Student: The target is the biofilm regulator BssR from Enterobacteriaceae, with this sequence: MPGRHKQDLVQKMIAAQSELQRYLILHKAKGYMADSDSAQLREILFGLCSTLREQFPLFRSILTQEEVMAFQEGTGALTTAALCLMGGKHDCPRFVAVDTAKLEQNLKIVQRATGYLTRNHTVQDA

The starting minibinder is: SARDLLSVINEKLEDGAKEGGTITLKEAKQILVLIQLQIDTYGALENPDPEIMAAFKAYEKEAKRVIELIKEWLRRQ

Folding the sequences together gives this model.
């Protein structure tokens, strides 16, 4: 069912958004994040992008142009966030390699996208 | 923001190529999937506004260059 795939993916995007938001809250409080925390979030974001690639074609035909752009912007921002977290294989500092300003910028983009996707389509009421 | 994504990818690849390559084979394949997803998603738009079309064409041009860099890197692994 195309609508179910769409809803499942939007819920996964919201979950990833929440993990990114939590990461940034902890970073602000501590001033750093462990490499393992960054790697864990990165894997969540990459996993979501792989799921999107598999599932987006299954429901693309029922999307409006604005919904396609919301998916594009949201997943693009989550992907950018994941790439900002790819510091662990370089000689970059473990605790200062993360560009939190760019992560915050992309979190705002994701929030706008998921907000749009939950508000402007036929909402699946309980 | 699509331009930001490719810029970040390009920086990661250039850093990896210069100093003992730090991206893994798995990560390089993941990046290729992500780039192609973005290209396919833009390509699925019907009658996009001229501003969106211009952004897509700029993204696609740079994305093709980045794809070739990743493929060459993968061939060397």

Tutor: All the structures and binding effects here come from computer predictions, and none is measured.

Student: What does A44P+I52R do to the binder?

Tutor: It is predicted to be neutral. At the end of helix 2, A44 rests against the target's R60, whereas P44 hydrogen-bonds to it through the backbone. In helix 3, I52 touches the target's M69, while R52 reaches its Q65. Binder Q38 also loses a hydrogen bond to the target's Q72, so gains and losses may cancel. The starting design remains the incumbent.

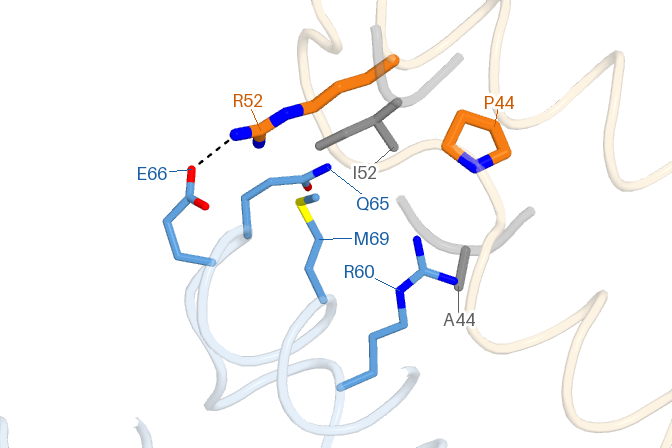
A44P+I52R near the target's R60, Q65 and M69, with the old binder laid onto the new pose, old side chains gray, new ones orange and target residues blue. The close-ups each come from a single predicted structure, whose polar contacts are dashed; the discussion ignores those that don't recur across predictions.

Student: And K12R+Q38V+L45V?

Tutor: Predicted affinity is lower. In the incumbent, K12 in helix 1 hydrogen-bonds to the backbone of the target's M86, Q38 in helix 2 bonds to its Q72, and loop residue L45 lies against its V68 and M69. The valines remove a polar group and shorten a hydrophobic contact, but the variant cannot be placed reliably, so the cause stays open.

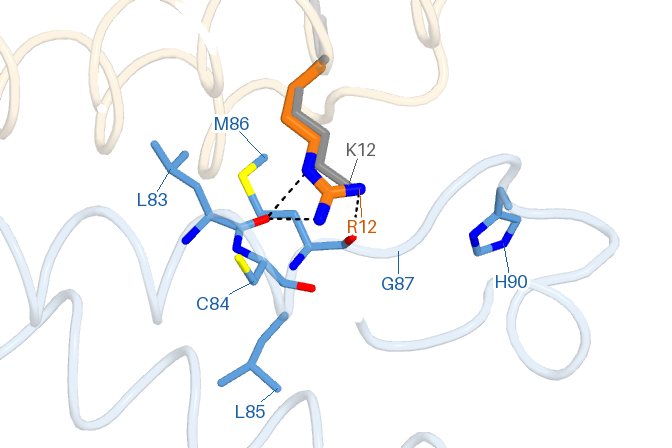
K12R beside the target's L83, M86 and G87.

Student: How about E19D+K26I?

Tutor: Predicted affinity is essentially unchanged. In the binder's first loop, D19 touches the target's K89, where E19 has no lasting partner. In helix 2, isoleucine gives up K26's salt bridge to the target's E43. That bridge may be dispensable, or the new contact may compensate.

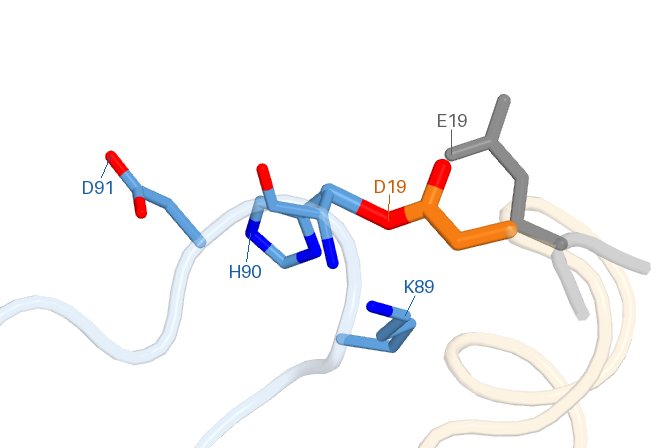
E19D near the target's K89, H90 and D91.

Student: What happens with I9V+Q38E?

Tutor: This is expected to be a weaker binder. I9 in helix 1 touches the target's L83, and valine has less reach. Glutamate puts a charge where Q38's neutral amide bonds to the target's Q72. Either could hurt, and there is no trustworthy pose to tell them apart.

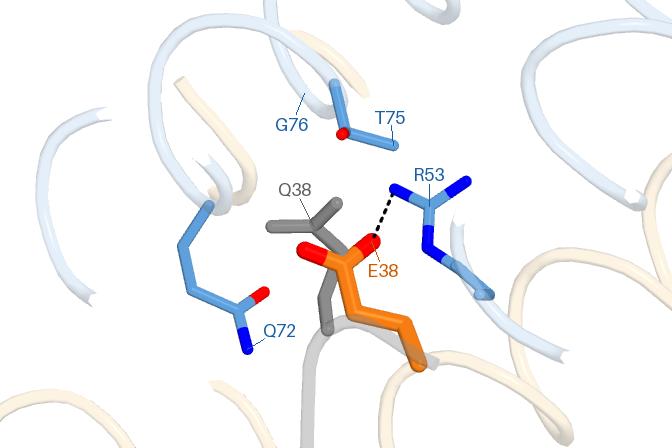
Q38E among the target's R53, Q72, T75 and G76.

Student: What about L37P+Y42N+L45Q?

Tutor: Predicted affinity decreases. In helix 2, L37 sits against the target's L52 and R53, and Y42 against its Q72. Proline tends to break a helix, asparagine lacks the ring, and glutamine makes the binder's L45 contact polar. These are only plausible causes, since the binding arrangement is uncertain.

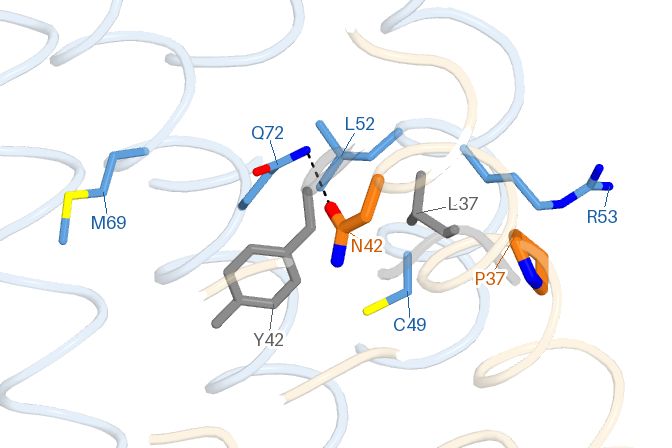
L37P+Y42N near the target's L52, R53 and Q72.

Student: How does V8A+A44S fare?

Tutor: Predicted affinity holds steady. V8 in helix 1 contacts the target's L83 and K102, but alanine only grazes L83. Meanwhile S44 adds hydrogen bonds to the target's R60 and touches its F56, perhaps offsetting the lost packing.

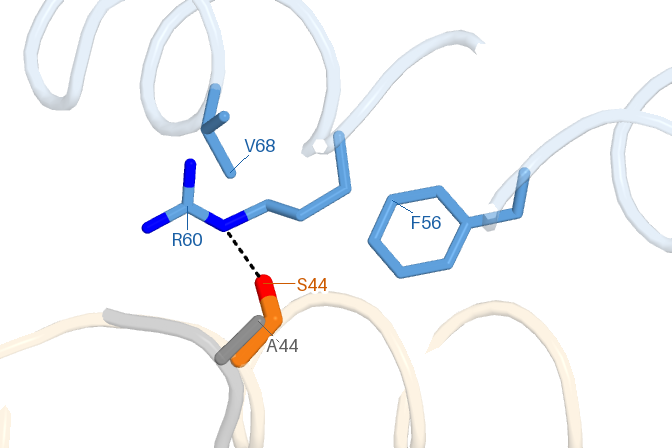
A44S beside the target's F56, R60 and V68.

Student: And K12E+L37V+L45E?

Tutor: That combination is predicted to be deleterious. E12 cannot donate lysine's hydrogen bond to the target's backbone, V37 offers less hydrophobic surface, and E45 replaces a leucine that faces the target's nonpolar V68 and M69 with a charge. No dependable pose emerges, so none can be singled out.

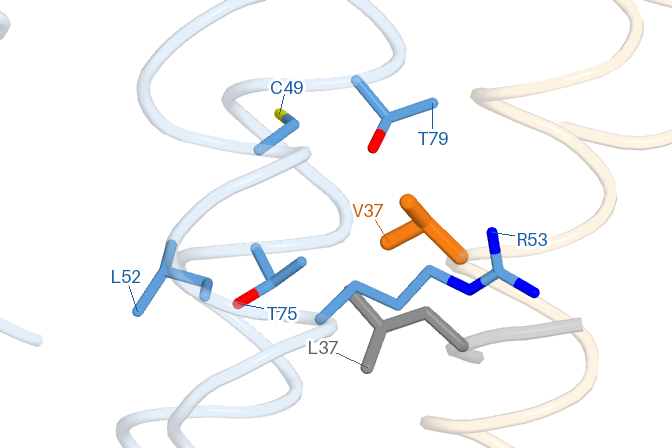
L37V near the target's C49, L52 and R53.

Student: What does L5T+T22S do?

Tutor: Predicted affinity is higher. L5 in helix 1 leans on the target's T79 and T80, while T5 keeps the T79 contact and hydrogen-bonds to T80. A small hydroxyl side chain plausibly suits this polar patch. In the first loop, T22 touches the target's K89 and H90, whereas S22 only brushes its G88 and H90. Binder L34 also gains contact with the target's L83. The credit cannot be divided, and both edits enter the new incumbent.

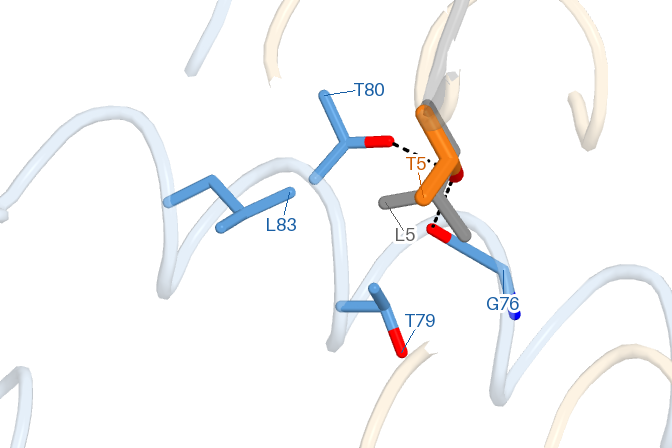
L5T beside the target's T79, T80 and L83.

Student: What about D4E+E27M+V33Y on that background?

Tutor: Predicted affinity increases greatly. In helix 1, D4 hardly reaches the target's T80, but the longer E4 rests on it and forms a salt bridge with its K102. In helix 2, M27 keeps E27's contact with the target's M86 but loses a hydrogen bond to its G87 backbone. V33 touches the target's F46 and S50, and Y33 extends to its R53 while hydrogen-bonding to S50. Binder S22 also gains a bond to the target's G88 backbone. Any of these changes could contribute, and this variant becomes the incumbent.

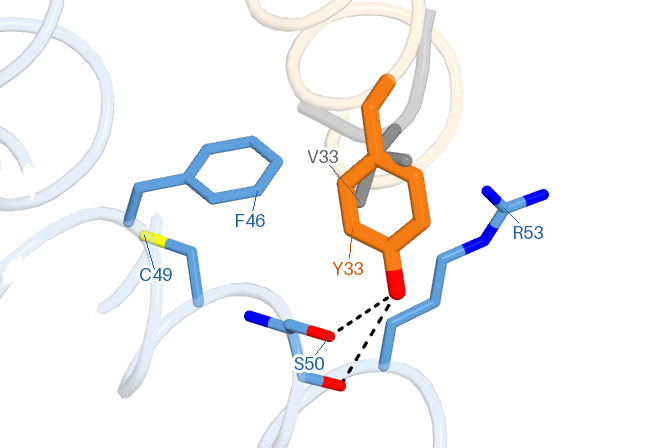
V33Y against the target's F46, S50 and R53.

Student: How about S1N+E46K?

Tutor: The pair is predicted to be neutral. At the binder's N-terminus, serine and asparagine both just skim the target's I109. In the loop after helix 2, E46 touches the target's Q65, and lysine does so only faintly. Both positions seem peripheral, so the incumbent stays.

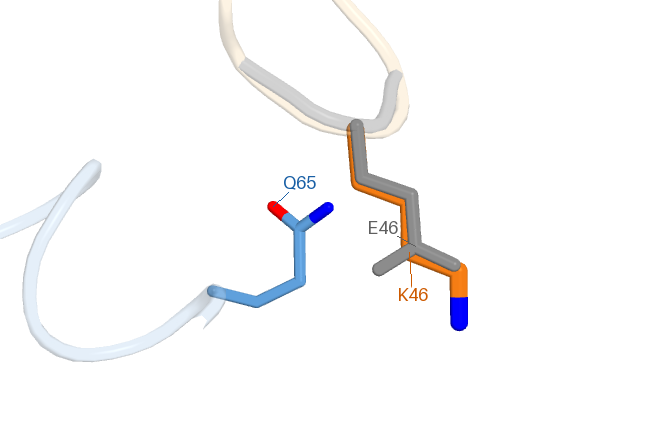
E46K near the target's Q65.

Student: And S22I+I23R?

Tutor: Predicted affinity is lower. Binder S22 nestles against the target's loop and bonds to its G88 backbone, while I22, bulkier and without a hydroxyl, makes no steady contact. Binder I23 rests on the target's M86, whereas R23 merely grazes its K89, a like charge. Losing this loop-to-loop fit probably explains the drop.

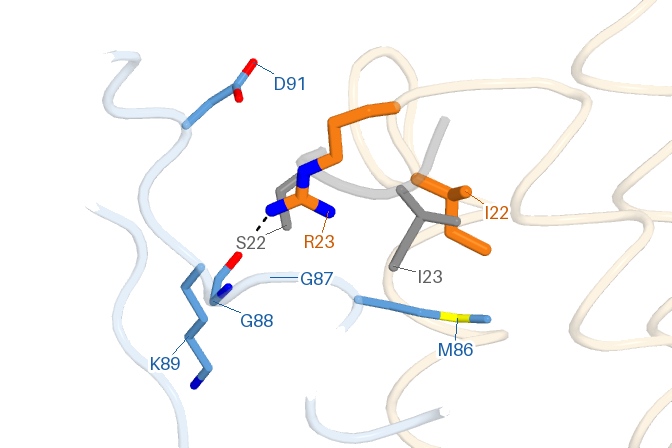
S22I+I23R beside the target's loop from M86 to K89.

Student: What does Y33V+E46P give?

Tutor: Predicted affinity is about the same. Binder V33 keeps the target's F46 but loses its S50 and R53, and P46 still touches its Q65. Binder Q38 gains a bond to the target's T75 backbone, which might compensate. Still, the tyrosine's many contacts seem unlikely to explain the earlier large gain by themselves. The incumbent keeps Y33.

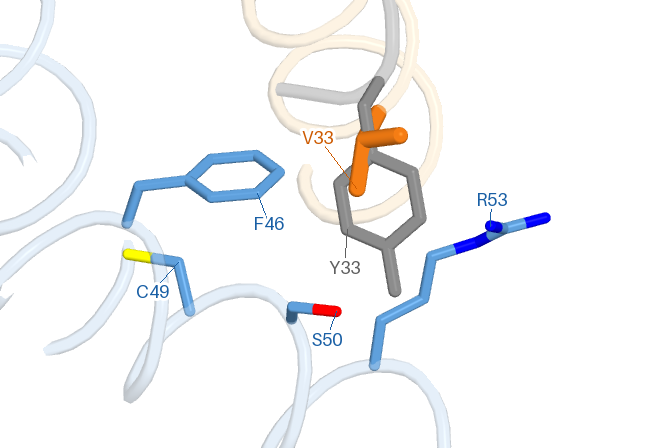
Y33V near the target's F46, S50 and R53.

Student: What about K12V+I23E+Q36F?

Tutor: It is expected to be a much weaker binder. V12 touches the target's L83 and M86 but cannot make lysine's backbone hydrogen bond. E23 leaves the target's M86 for a salt bridge with its R42. In helix 2, F36 still lies on the target's R53 but lacks Q36's hydrogen bond to it. Binder E4 also loses its bridge to the target's K102. The new contacts apparently cannot replace the lost ones.

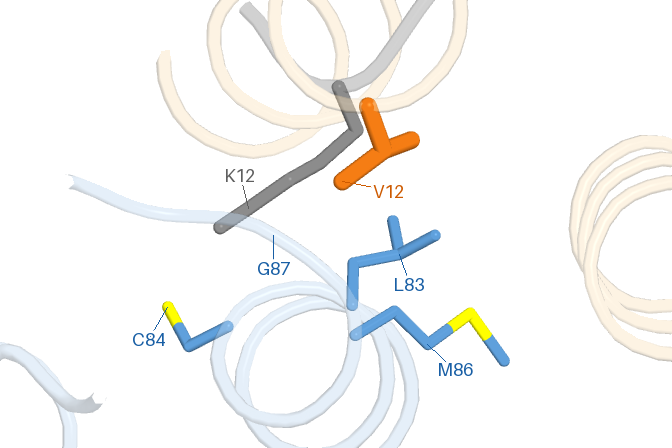
K12V beside the target's L83, M86 and G87.

Student: And I9V+L34R+A44L?

Tutor: Predicted affinity decreases sharply. Binder L34, midway along helix 2, sits among the target's F46, C49, T79 and L83, a largely nonpolar site ill-suited to arginine's charge. That makes L34R my main suspect, though no reliable pose supports the inference. Binder I9 now scarcely meets the target's L83, but I9V appears in another deleterious variant, and L44 could crowd the target's F56 and R60.

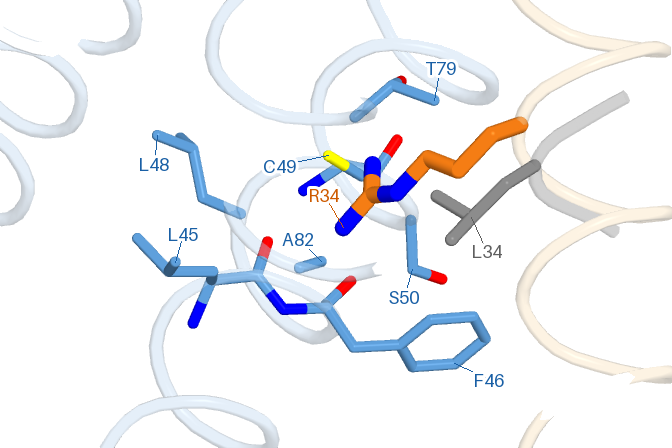
L34R among the target's F46, C49 and T79, with the variant laid onto the incumbent's pose.

Student: How does E4D+V8I+E46Q fare?

Tutor: It is predicted to be strongly deleterious. Binder D4 keeps the charge but, being shorter, loses the target's T80 and K102. I8 retains the target's L83 and K102 and adds its T80, while Q46 only brushes its Q65. Binder S22 also loses its hydrogen bond to the target's G88. The lost reach at position 4 is a likely cause, though it is not isolated.

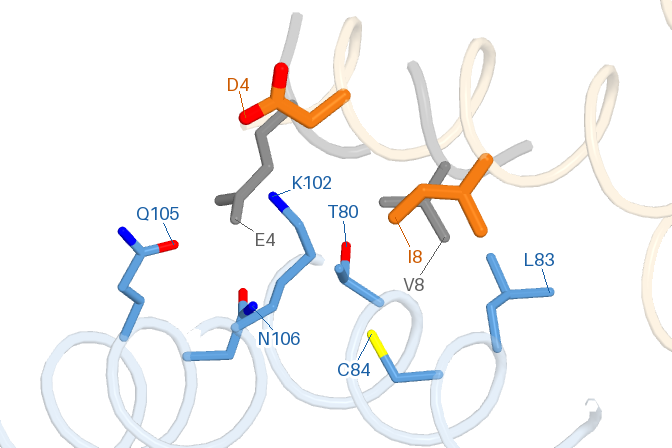
E4D+V8I near the target's T80, L83 and K102.

Student: What about V8I+A44E?

Tutor: Predicted affinity barely moves. Binder I8 touches the target's L83 and K102 just as valine does, and E44 keeps alanine's contacts with the target's F56 and R60 while adding a salt bridge to R60. The contacts do not explain why that brings no gain. V8I looks tolerable here, which adds to the suspicion on E4D.

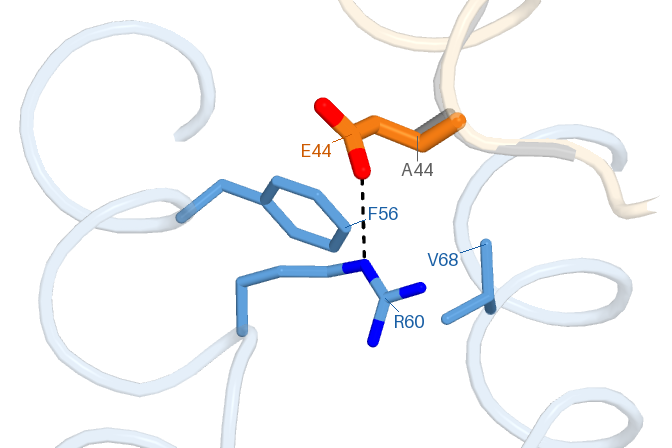
A44E beside the target's F56 and R60.

Student: And M27N+D40I?

Tutor: This variant is predicted to be neutral. Binder N27 touches the target's M86 as methionine does. Late in helix 2, I40 trades D40's salt bridge with the target's R53 for simple packing against it. Neither the methionine nor that bridge seems essential, and the incumbent stands.

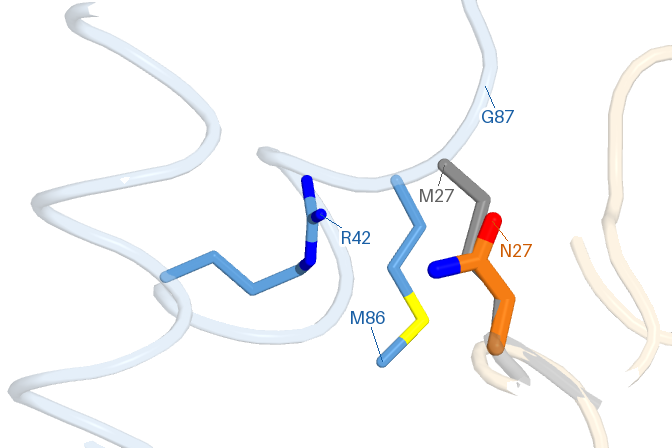
M27N near the target's R42, M86 and G87.

Student: Which design is best overall?

Tutor: The incumbent carrying D4E+L5T+T22S+E27M+V33Y, which has a confidently modelled interface and far higher predicted affinity than the start. Its sequence is: SARETLSVINEKLEDGAKEGGSITLKMAKQILYLIQLQIDTYGALENPDPEIMAAFKAYEKEAKRVIELIKEWLRRQ

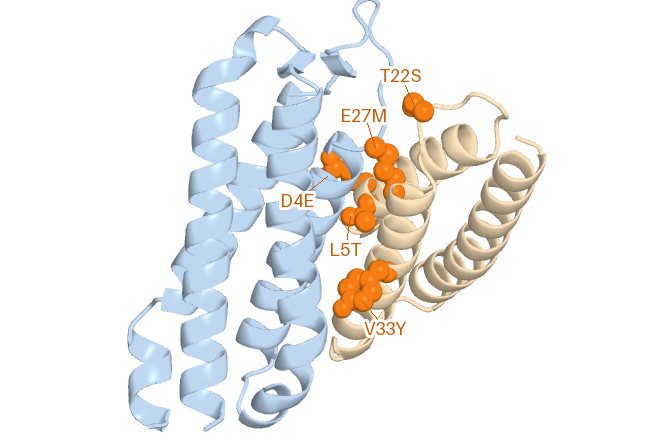
The whole final complex, with the target pale blue, the binder pale orange and side chains that differ from the start as orange spheres.

Student: So what does this target want from a binder?

Tutor: The predictions favor a hydrophobic center bordered by polar side chains that reach their partners, although grouped edits make each assignment an inference. Binder I31 and L34 cover the target's L83 and its surroundings, with L37 against its C49 and R53 and L45 against its V68 and M69. In helix 1, the favored residues are glutamate at 4, long enough to reach the target's K102, threonine at 5 to bond with its T80, and lysine at 12 for its M86 backbone. The binder's first loop suits a small hydroxyl at 22 and a hydrophobic residue at 23.

Binder positions 1, 8, 19, 26, 27, 33, 40, 46 and 52 look more forgiving, and 44 accepts proline, serine or glutamate. Extra contacts or salt bridges do not guarantee higher predicted affinity. The predictions argue against shortening E4, putting charge at 23, 34 or 45, adding bulk at 22 and placing proline in the middle of helix 2. They also suggest caution with K12 and Q38, since every variant replacing either is expected to be a weaker binder.